# Single edits to a minibinder against CpoB

The target was the cell division coordinator CpoB from Gammaproteobacteria.

Target sequence: MISKLTITSVALLFASQVFSQAHVVDPQPQPGMAAKPQKMPEEVAPSPQSQSEIYYQLQLLQQEVLQLRGMVEEQAHELKRLKQQRLDDYLDLDRRLSKVGQGDFTGTKTTPTDIRSTAESAAAASAGAPEQELQEYKDAIDLVLRKQDYKNAVIALKQHLDNYPKGRYAANAQYWLGELYLKDNELEQSRQWFSRLLGEFPNHTKVPDAKYKLGRVYDMMGDKATAKKMLQEVVASKTSASNLARDYLDTHFAE

Starting binder: MTLEDLVELIVRDGTEEQFDALLAIVRARREIAAKNPGGEFDYSYYSDLIQFLEDGLEEKRRRAA

Backbone model:
Amino acid sequence: MISKLTITSVALLFASQVFSQAHVVDPQPQPGMAAKPQKMPEEVAPSPQSQSEIYYQLQLLQQEVLQLRGMVEEQAHELKRLKQQRLDDYLDLDRRLSKVGQGDFTGTKTTPTDIRSTAESAAAASAGAPEQELQEYKDAIDLVLRKQDYKNAVIALKQHLDNYPKGRYAANAQYWLGELYLKDNELEQSRQWFSRLLGEFPNHTKVPDAKYKLGRVYDMMGDKATAKKMLQEVVASKTSASNLARDYLDTHFAE
Amino acid sequence: MTLEDLVELIVRDGTEEQFDALLAIVRARREIAAKNPGGEFDYSYYSDLIQFLEDGLEEKRRRAA
Repeated sequence: MISKLTITSVALLFASQVFSQAHVVDPQPQPGMAAKPQKMPEEVAPSPQSQSEIYYQLQLLQQEVLQLRGMVEEQAHELKRLKQQRLDDYLDLDRRLSKVGQGDFTGTKTTPTDIRSTAESAAAASAGAPEQELQEYKDAIDLVLRKQDYKNAVIALKQHLDNYPKGRYAANAQYWLGELYLKDNELEQSRQWFSRLLGEFPNHTKVPDAKYKLGRVYDMMGDKATAKKMLQEVVASKTSASNLARDYLDTHFAE
Repeated sequence: MTLEDLVELIVRDGTEEQFDALLAIVRARREIAAKNPGGEFDYSYYSDLIQFLEDGLEEKRRRAA
């Protein structure tokens, strides 16, 4: 029951999920993301009022981060005490789920991957409509983060890839699909989407994160050799994913 | 103003120092999310924002060269 690995800390993770939701609520519950972060290269001469607003907001965010770090450090101290008390329970559950996760996922369930317009390369015009491309992507992510409507998020992300198969956010959409299937314990689907990202966008900045997740998926599927190799490559990449991969290796492969 | 609004504003109008400051902030938030159980979607969201900021900063540097 890996799903139950996602739910195992049900009582403990409630506070954590509420904390995560607070983070999510903070940035994006305003789908008013009408504009894309990547905008015009020109006209970079910002007004003095725009600069003052930016400095003010950065100052506020800096203070907020300092406060959050202090709170996280205090919670981490308490969690460390609790984890040492319950480490055996987690390891036993994880081993049981690893044994169950192997080989049960082949084709029993329909995967709604039949919606495909791979020949939508005529969407070369997609590069000519960056505002619509970004808005479509933001709406899909809003379904994940704000509405927590994962079924419609999967549909919207696949539609986005049909509309913009090599668009600015194609790798990001594939990454999210891998994440969503992983959360739902659909390991084979998750593996396919992360693998597709690595194959189609091998130099994308999401690659270290995707490889980290794919390594975890292989581990959950029982392919320890592939998982270890991928995770070690992520450690060597010296990205933020390196810390996650190192922690995962220490926890799951240190034996 | 939301974090997403600020990212858009900095990508459009920001100086390199402002890019660096916001990147540090979002990276710190991502680290916090990585330590929270159930924070994996938040982690991925902050990774998206970092990508948008890094792409915007690279574009700004290219135009300034």

All structures and binding effects here were predicted by computation, and none was measured.

## 1. I25V

Applied to the starting binder, the first parent, I25V was predicted to be binding-neutral. In helix 2, isoleucine had rested against target L58, L61 and Q62. As the pose shifted, the smaller valine gave up L58 and picked up V65, apparently an even hydrophobic trade. The parent kept I25.

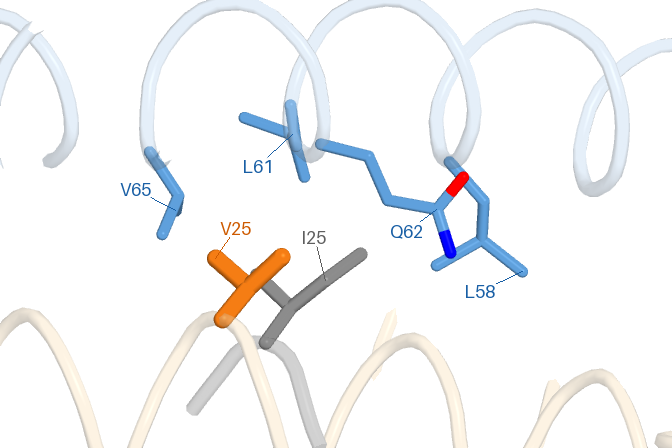
I25V beside target L58, L61, Q62 and V65, with the old side chain gray, the new one orange and target residues blue. Only one of the repeated predictions is pictured each time, with dashes for its possible hydrogen bonds; the text goes by what most predictions agree on, which may be fewer bonds.

## 2. A21V

Following A21V, the modelled complex was about equally stable. Valine preserved this helix 2 position's contact with target L58 and also reached Q62. Elsewhere, binder A34 met target L244 and binder D48 settled against target Y137. The extra packing brought no clear benefit, and the edit was dropped.

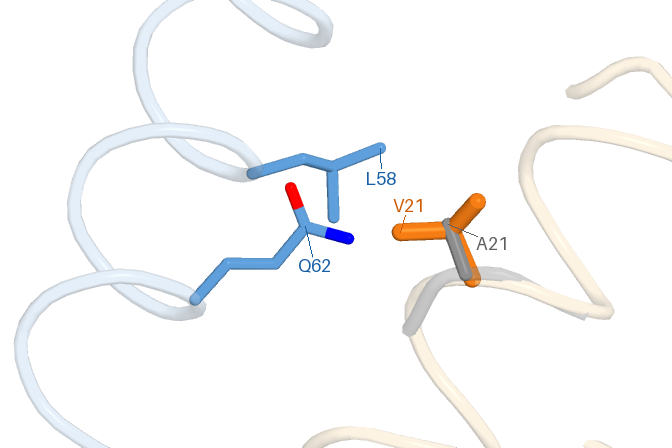
A21V with target L58 and Q62.

## 3. E8T

The thing to know about E8T is that it left the predicted interaction essentially alone. The helix 1 glutamate had formed a salt bridge with target K138, which the short, uncharged threonine only grazed. That charge pair probably contributed little. The parent stayed unchanged.

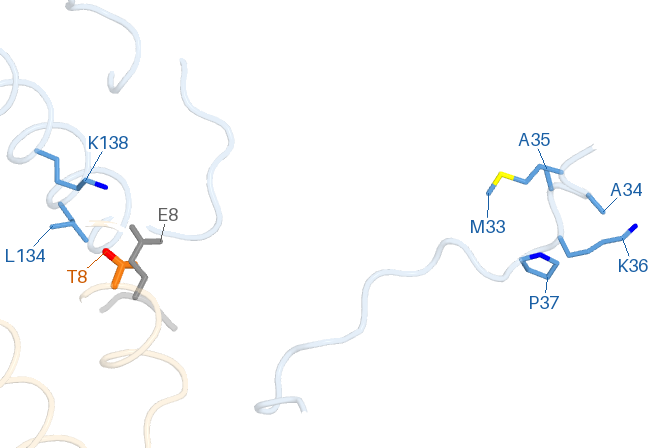
E8T with target L134, K138 and the stretch from M33 to P37.

## 4. D48W

With D48W, predicted target engagement fell below the parent's. From helix 3, aspartate had hydrogen-bonded to target Y137, N172 and W176 and paired with K206. The variant could not be placed reliably, so its contacts were unknown, but a bulky, neutral ring would probably fit poorly into that polar network. D48 was retained.

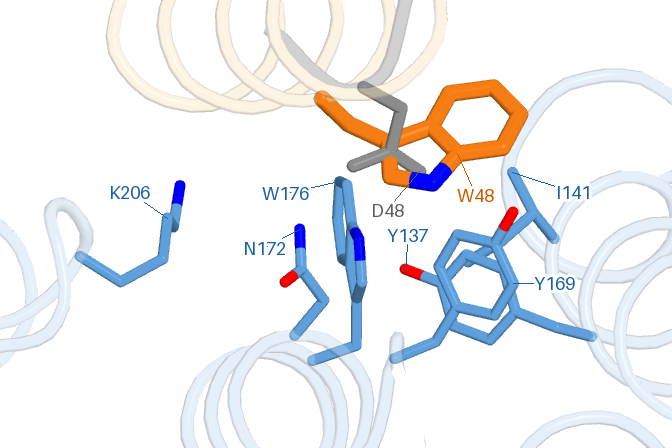
D48W among target Y137, N172, W176 and K206.

## 5. G39L

Applied to the parent, G39L made no real difference to computed binding. The loop glycine had no lasting target contact, and leucine merely brushed target L12, presumably burying too little surface to matter. Glycine stayed.

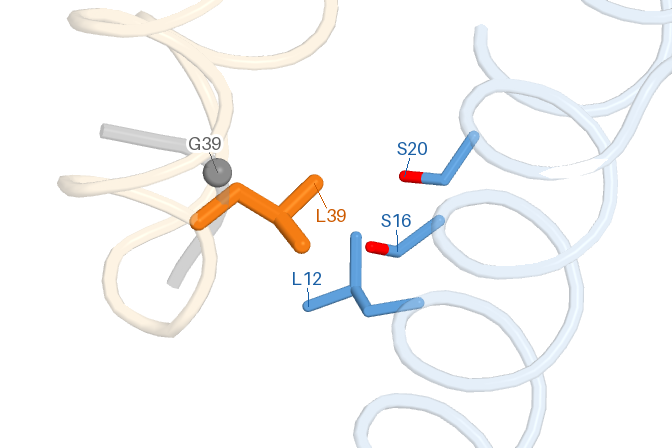
G39L with target L12, S16 and S20.

## 6. E40D

Following E40D, the complex was predicted to be more stable, and this design became the parent. In helix 3, both acids formed salt bridges with target K213 and R216 while lying near the like-charged E179. The pose adjusted, with binder D48 gaining packing against target Y137 and binder S47 losing its hydrogen bond to target D209. Aspartate, one methylene shorter, may have suited this charged patch better, although the contacts alone did not explain the gain.

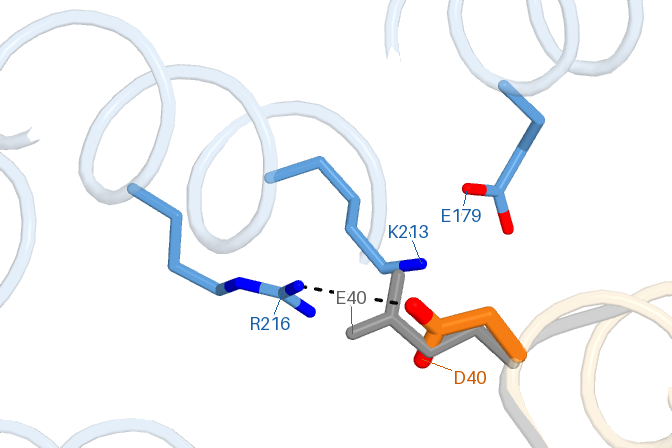
E40D with target E179, K213 and R216, the old binder overlaid on the new pose.

## 7. L3F

L3F left the modelled binding strength about where it was. Leucine in helix 1 had only skimmed target L61, whereas the larger phenylalanine lay against it. Binder A28 also reached target V65, while binder D48 lost its packing with target Y137. These changes may have offset each other, and the edit was not kept.

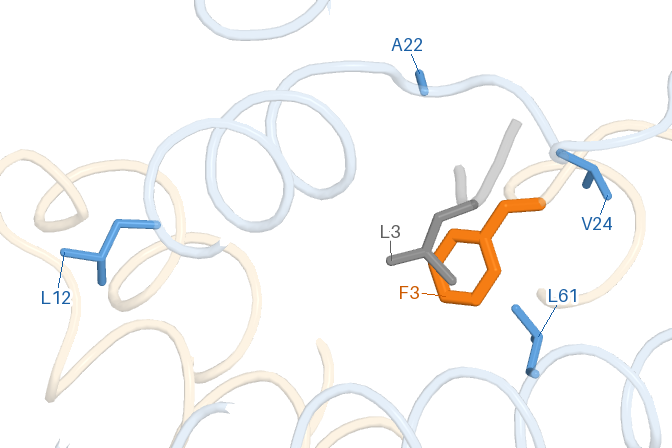
L3F with target L12, A22, V24 and L61.

## 8. E17D

Predicted engagement with E17D was comparable to the parent's. Neither acid held a target contact from this helix 2 position, which probably explains the tolerance. In the shifted pose, binder I25 gained packing with target V65 and binder D48 lost it with target Y137. E17 remained.

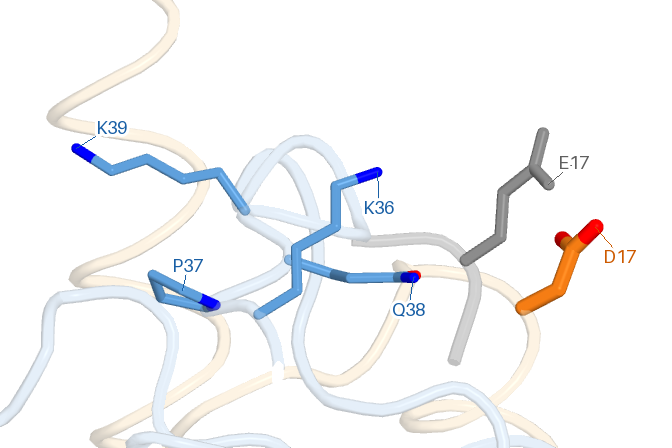
E17D with target K36, P37, Q38 and K39.

## 9. D5E

Made on the parent, D5E was computed to be binding-neutral. The helix 1 aspartate had no consistent target partner, and the longer glutamate found none either. Binder Y45 slipped off target W176 at no evident cost. The edit was set aside.

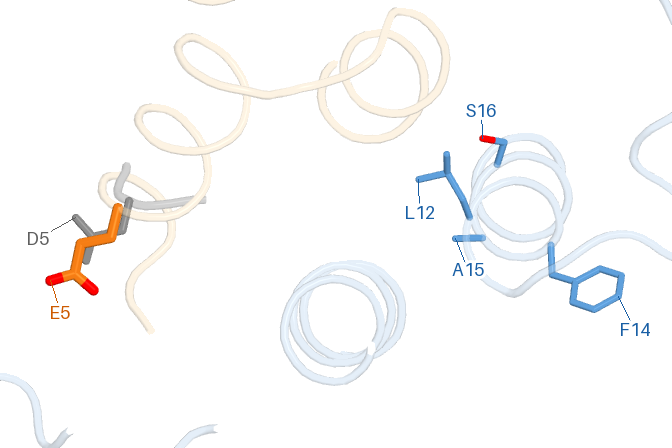
D5E with target L12, F14, A15 and S16.

## 10. Q51P

After the binder edit Q51P, the predicted complex was far less stable. Glutamine in helix 3 had hydrogen-bonded to target N172, and no trustworthy pose emerged for the variant. Proline cannot supply that bond and also lacks the backbone NH that a helix relies on. It may therefore have distorted the segment carrying binder D48 and F52, though this design could not separate the two effects. The parent kept glutamine.

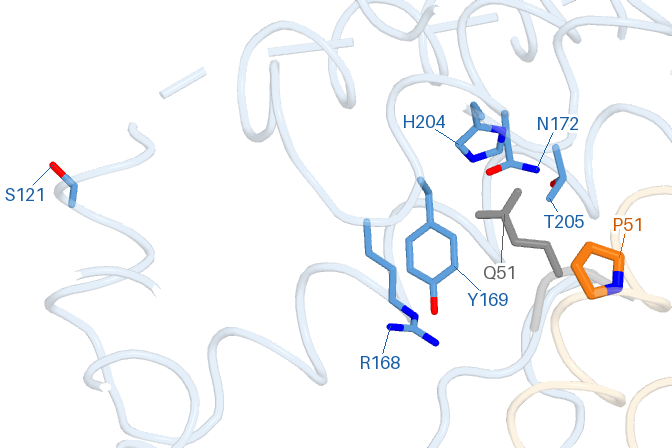
Binder Q51P with target R168, Y169, N172 and H204.

## 11. E8P

The main point about E8P is that it hardly altered predicted affinity. The salt bridge to target K138 disappeared, as did packing of binder Q18 on target I54 and binder Y45 on target W176, while binder M1 gained a backbone hydrogen bond to target Q57. Together with E8T, this suggested that the bridge was dispensable. The contacts did not reveal why helix 1 tolerated proline. E8 stayed.

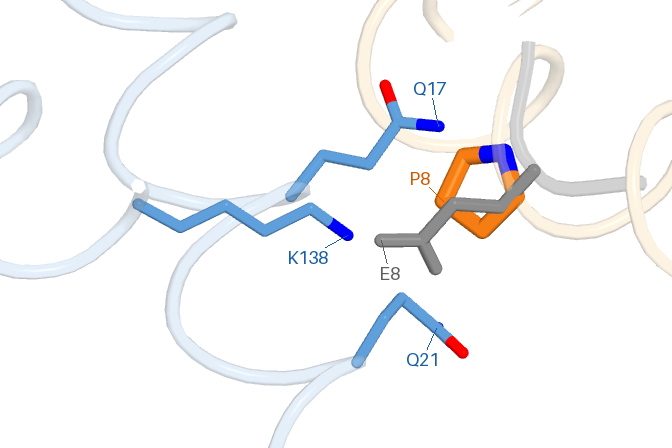
E8P with target Q17, Q21 and K138.

## 12. D55E

With D55E, computed target engagement improved, and the edit joined E40D in the parent. Both acids formed a salt bridge from helix 3 to target R168. As the pose moved, hydrogen bonds appeared from binder Y43 to target S240 and binder S44 to target Y175, and binder F52 met target N172. Meanwhile, binder Y43 let go of target D209, and binder D48 lost its packing with target Y137. Glutamate's longer reach plausibly let the helix settle better while keeping the bridge.

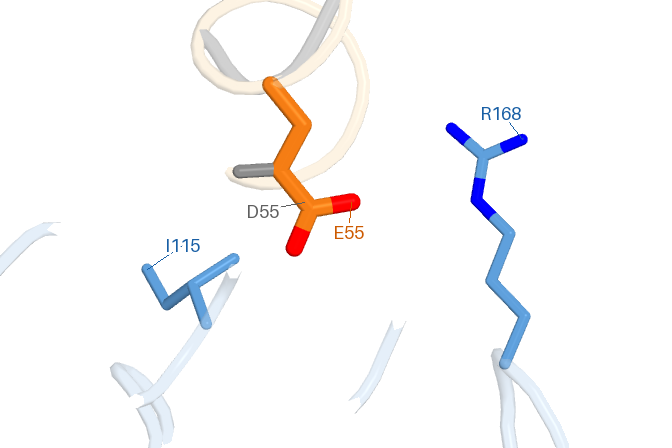
D55E with target I115 and R168, the old binder superimposed on the new pose.

## 13. E4W

Applied to that parent, E4W strongly favored predicted binding and was carried forward. The helix 1 glutamate had paired with target R146, whereas tryptophan lay across target L134, Y137, K138 and I141. Those helical residues offer a largely nonpolar surface, including the lysine's hydrocarbon stem. Covering it with a broad indole ring probably outweighed losing the salt bridge, along with the contacts of binder S44 with target Y175 and binder F52 with target N172.

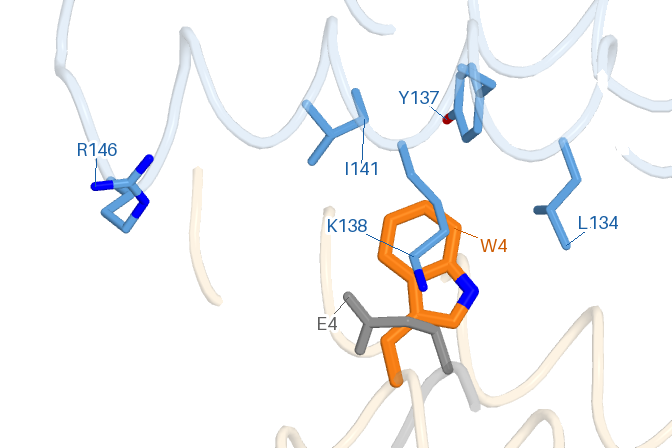
E4W with target L134, Y137, K138, I141 and R146.

## 14. R12H

Following R12H, the computed complex was about as stable as before. Although the pose moved, neither arginine nor histidine engaged the target consistently from this helix 1 position, so there was presumably little to gain or lose. R12 was kept.

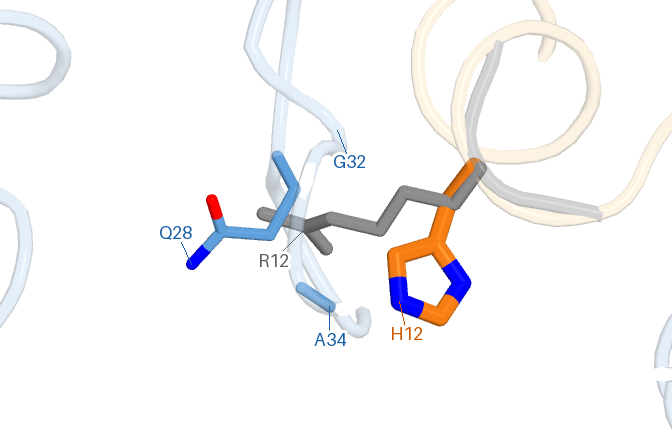
R12H with target Q28, G32 and A34, the old binder overlaid on the new pose.

## 15. I10V

I10V left the predicted interaction about as strong as the parent's. Isoleucine in helix 1 had touched target I54 and L58. Valine kept only I54, and binder A21 also lost contact with target L58. As with I25V, this hydrophobic face seemed to tolerate a slightly smaller branched side chain. The edit was not adopted.

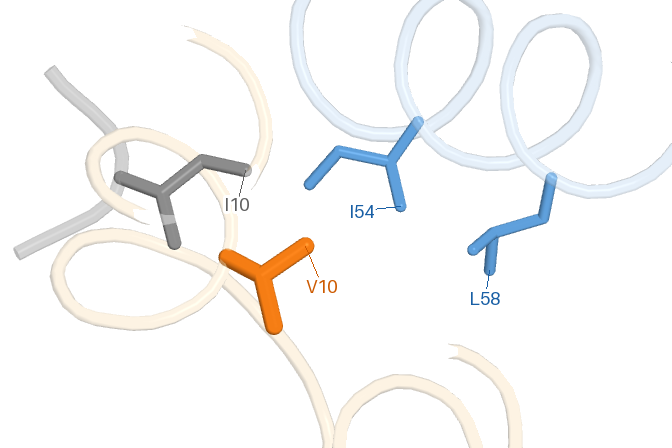
I10V with target I54 and L58.

## The best design and what the predictions favor

Design 13, combining E4W, E40D and D55E, was the best overall and was predicted to bind far better than the starting binder, with a confidently modelled interface.

Final sequence: MTLWDLVELIVRDGTEEQFDALLAIVRARREIAAKNPGGDFDYSYYSDLIQFLEEGLEEKRRRAA

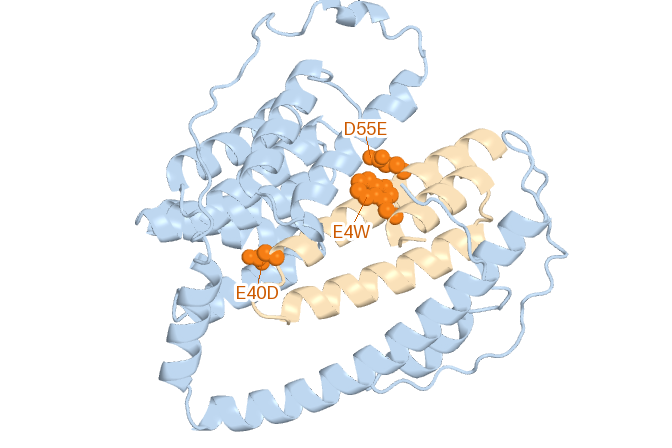
The whole final complex, with the target pale blue, the binder pale orange and the side chains from E4W, E40D and D55E as orange spheres.

The predictions favored a large aromatic at binder position 4, covering the target patch from L134 to I141. Along helix 3, they favored acids of the right length: aspartate at 40 for target K213 and R216, aspartate at 48 for the polar network around target K206, and glutamate at 55 for target R168. They also supported keeping binder Q51 opposite target N172.

In the final model, binder F41, Y43, Y45 and F52 added aromatic packing, although no edit tested them. Binder L6, L9, I10, A21, L22, I25 and I32 lined the target helix from I54 to L68, where the modest hydrophobic swaps at binder positions 10, 21 and 25 were predicted to be neutral.

Little came of editing binder E8 or side chains with no target partner. The changes to avoid, on these predictions, were a bulky residue in place of binder D48 and a proline at position 51 within helix 3.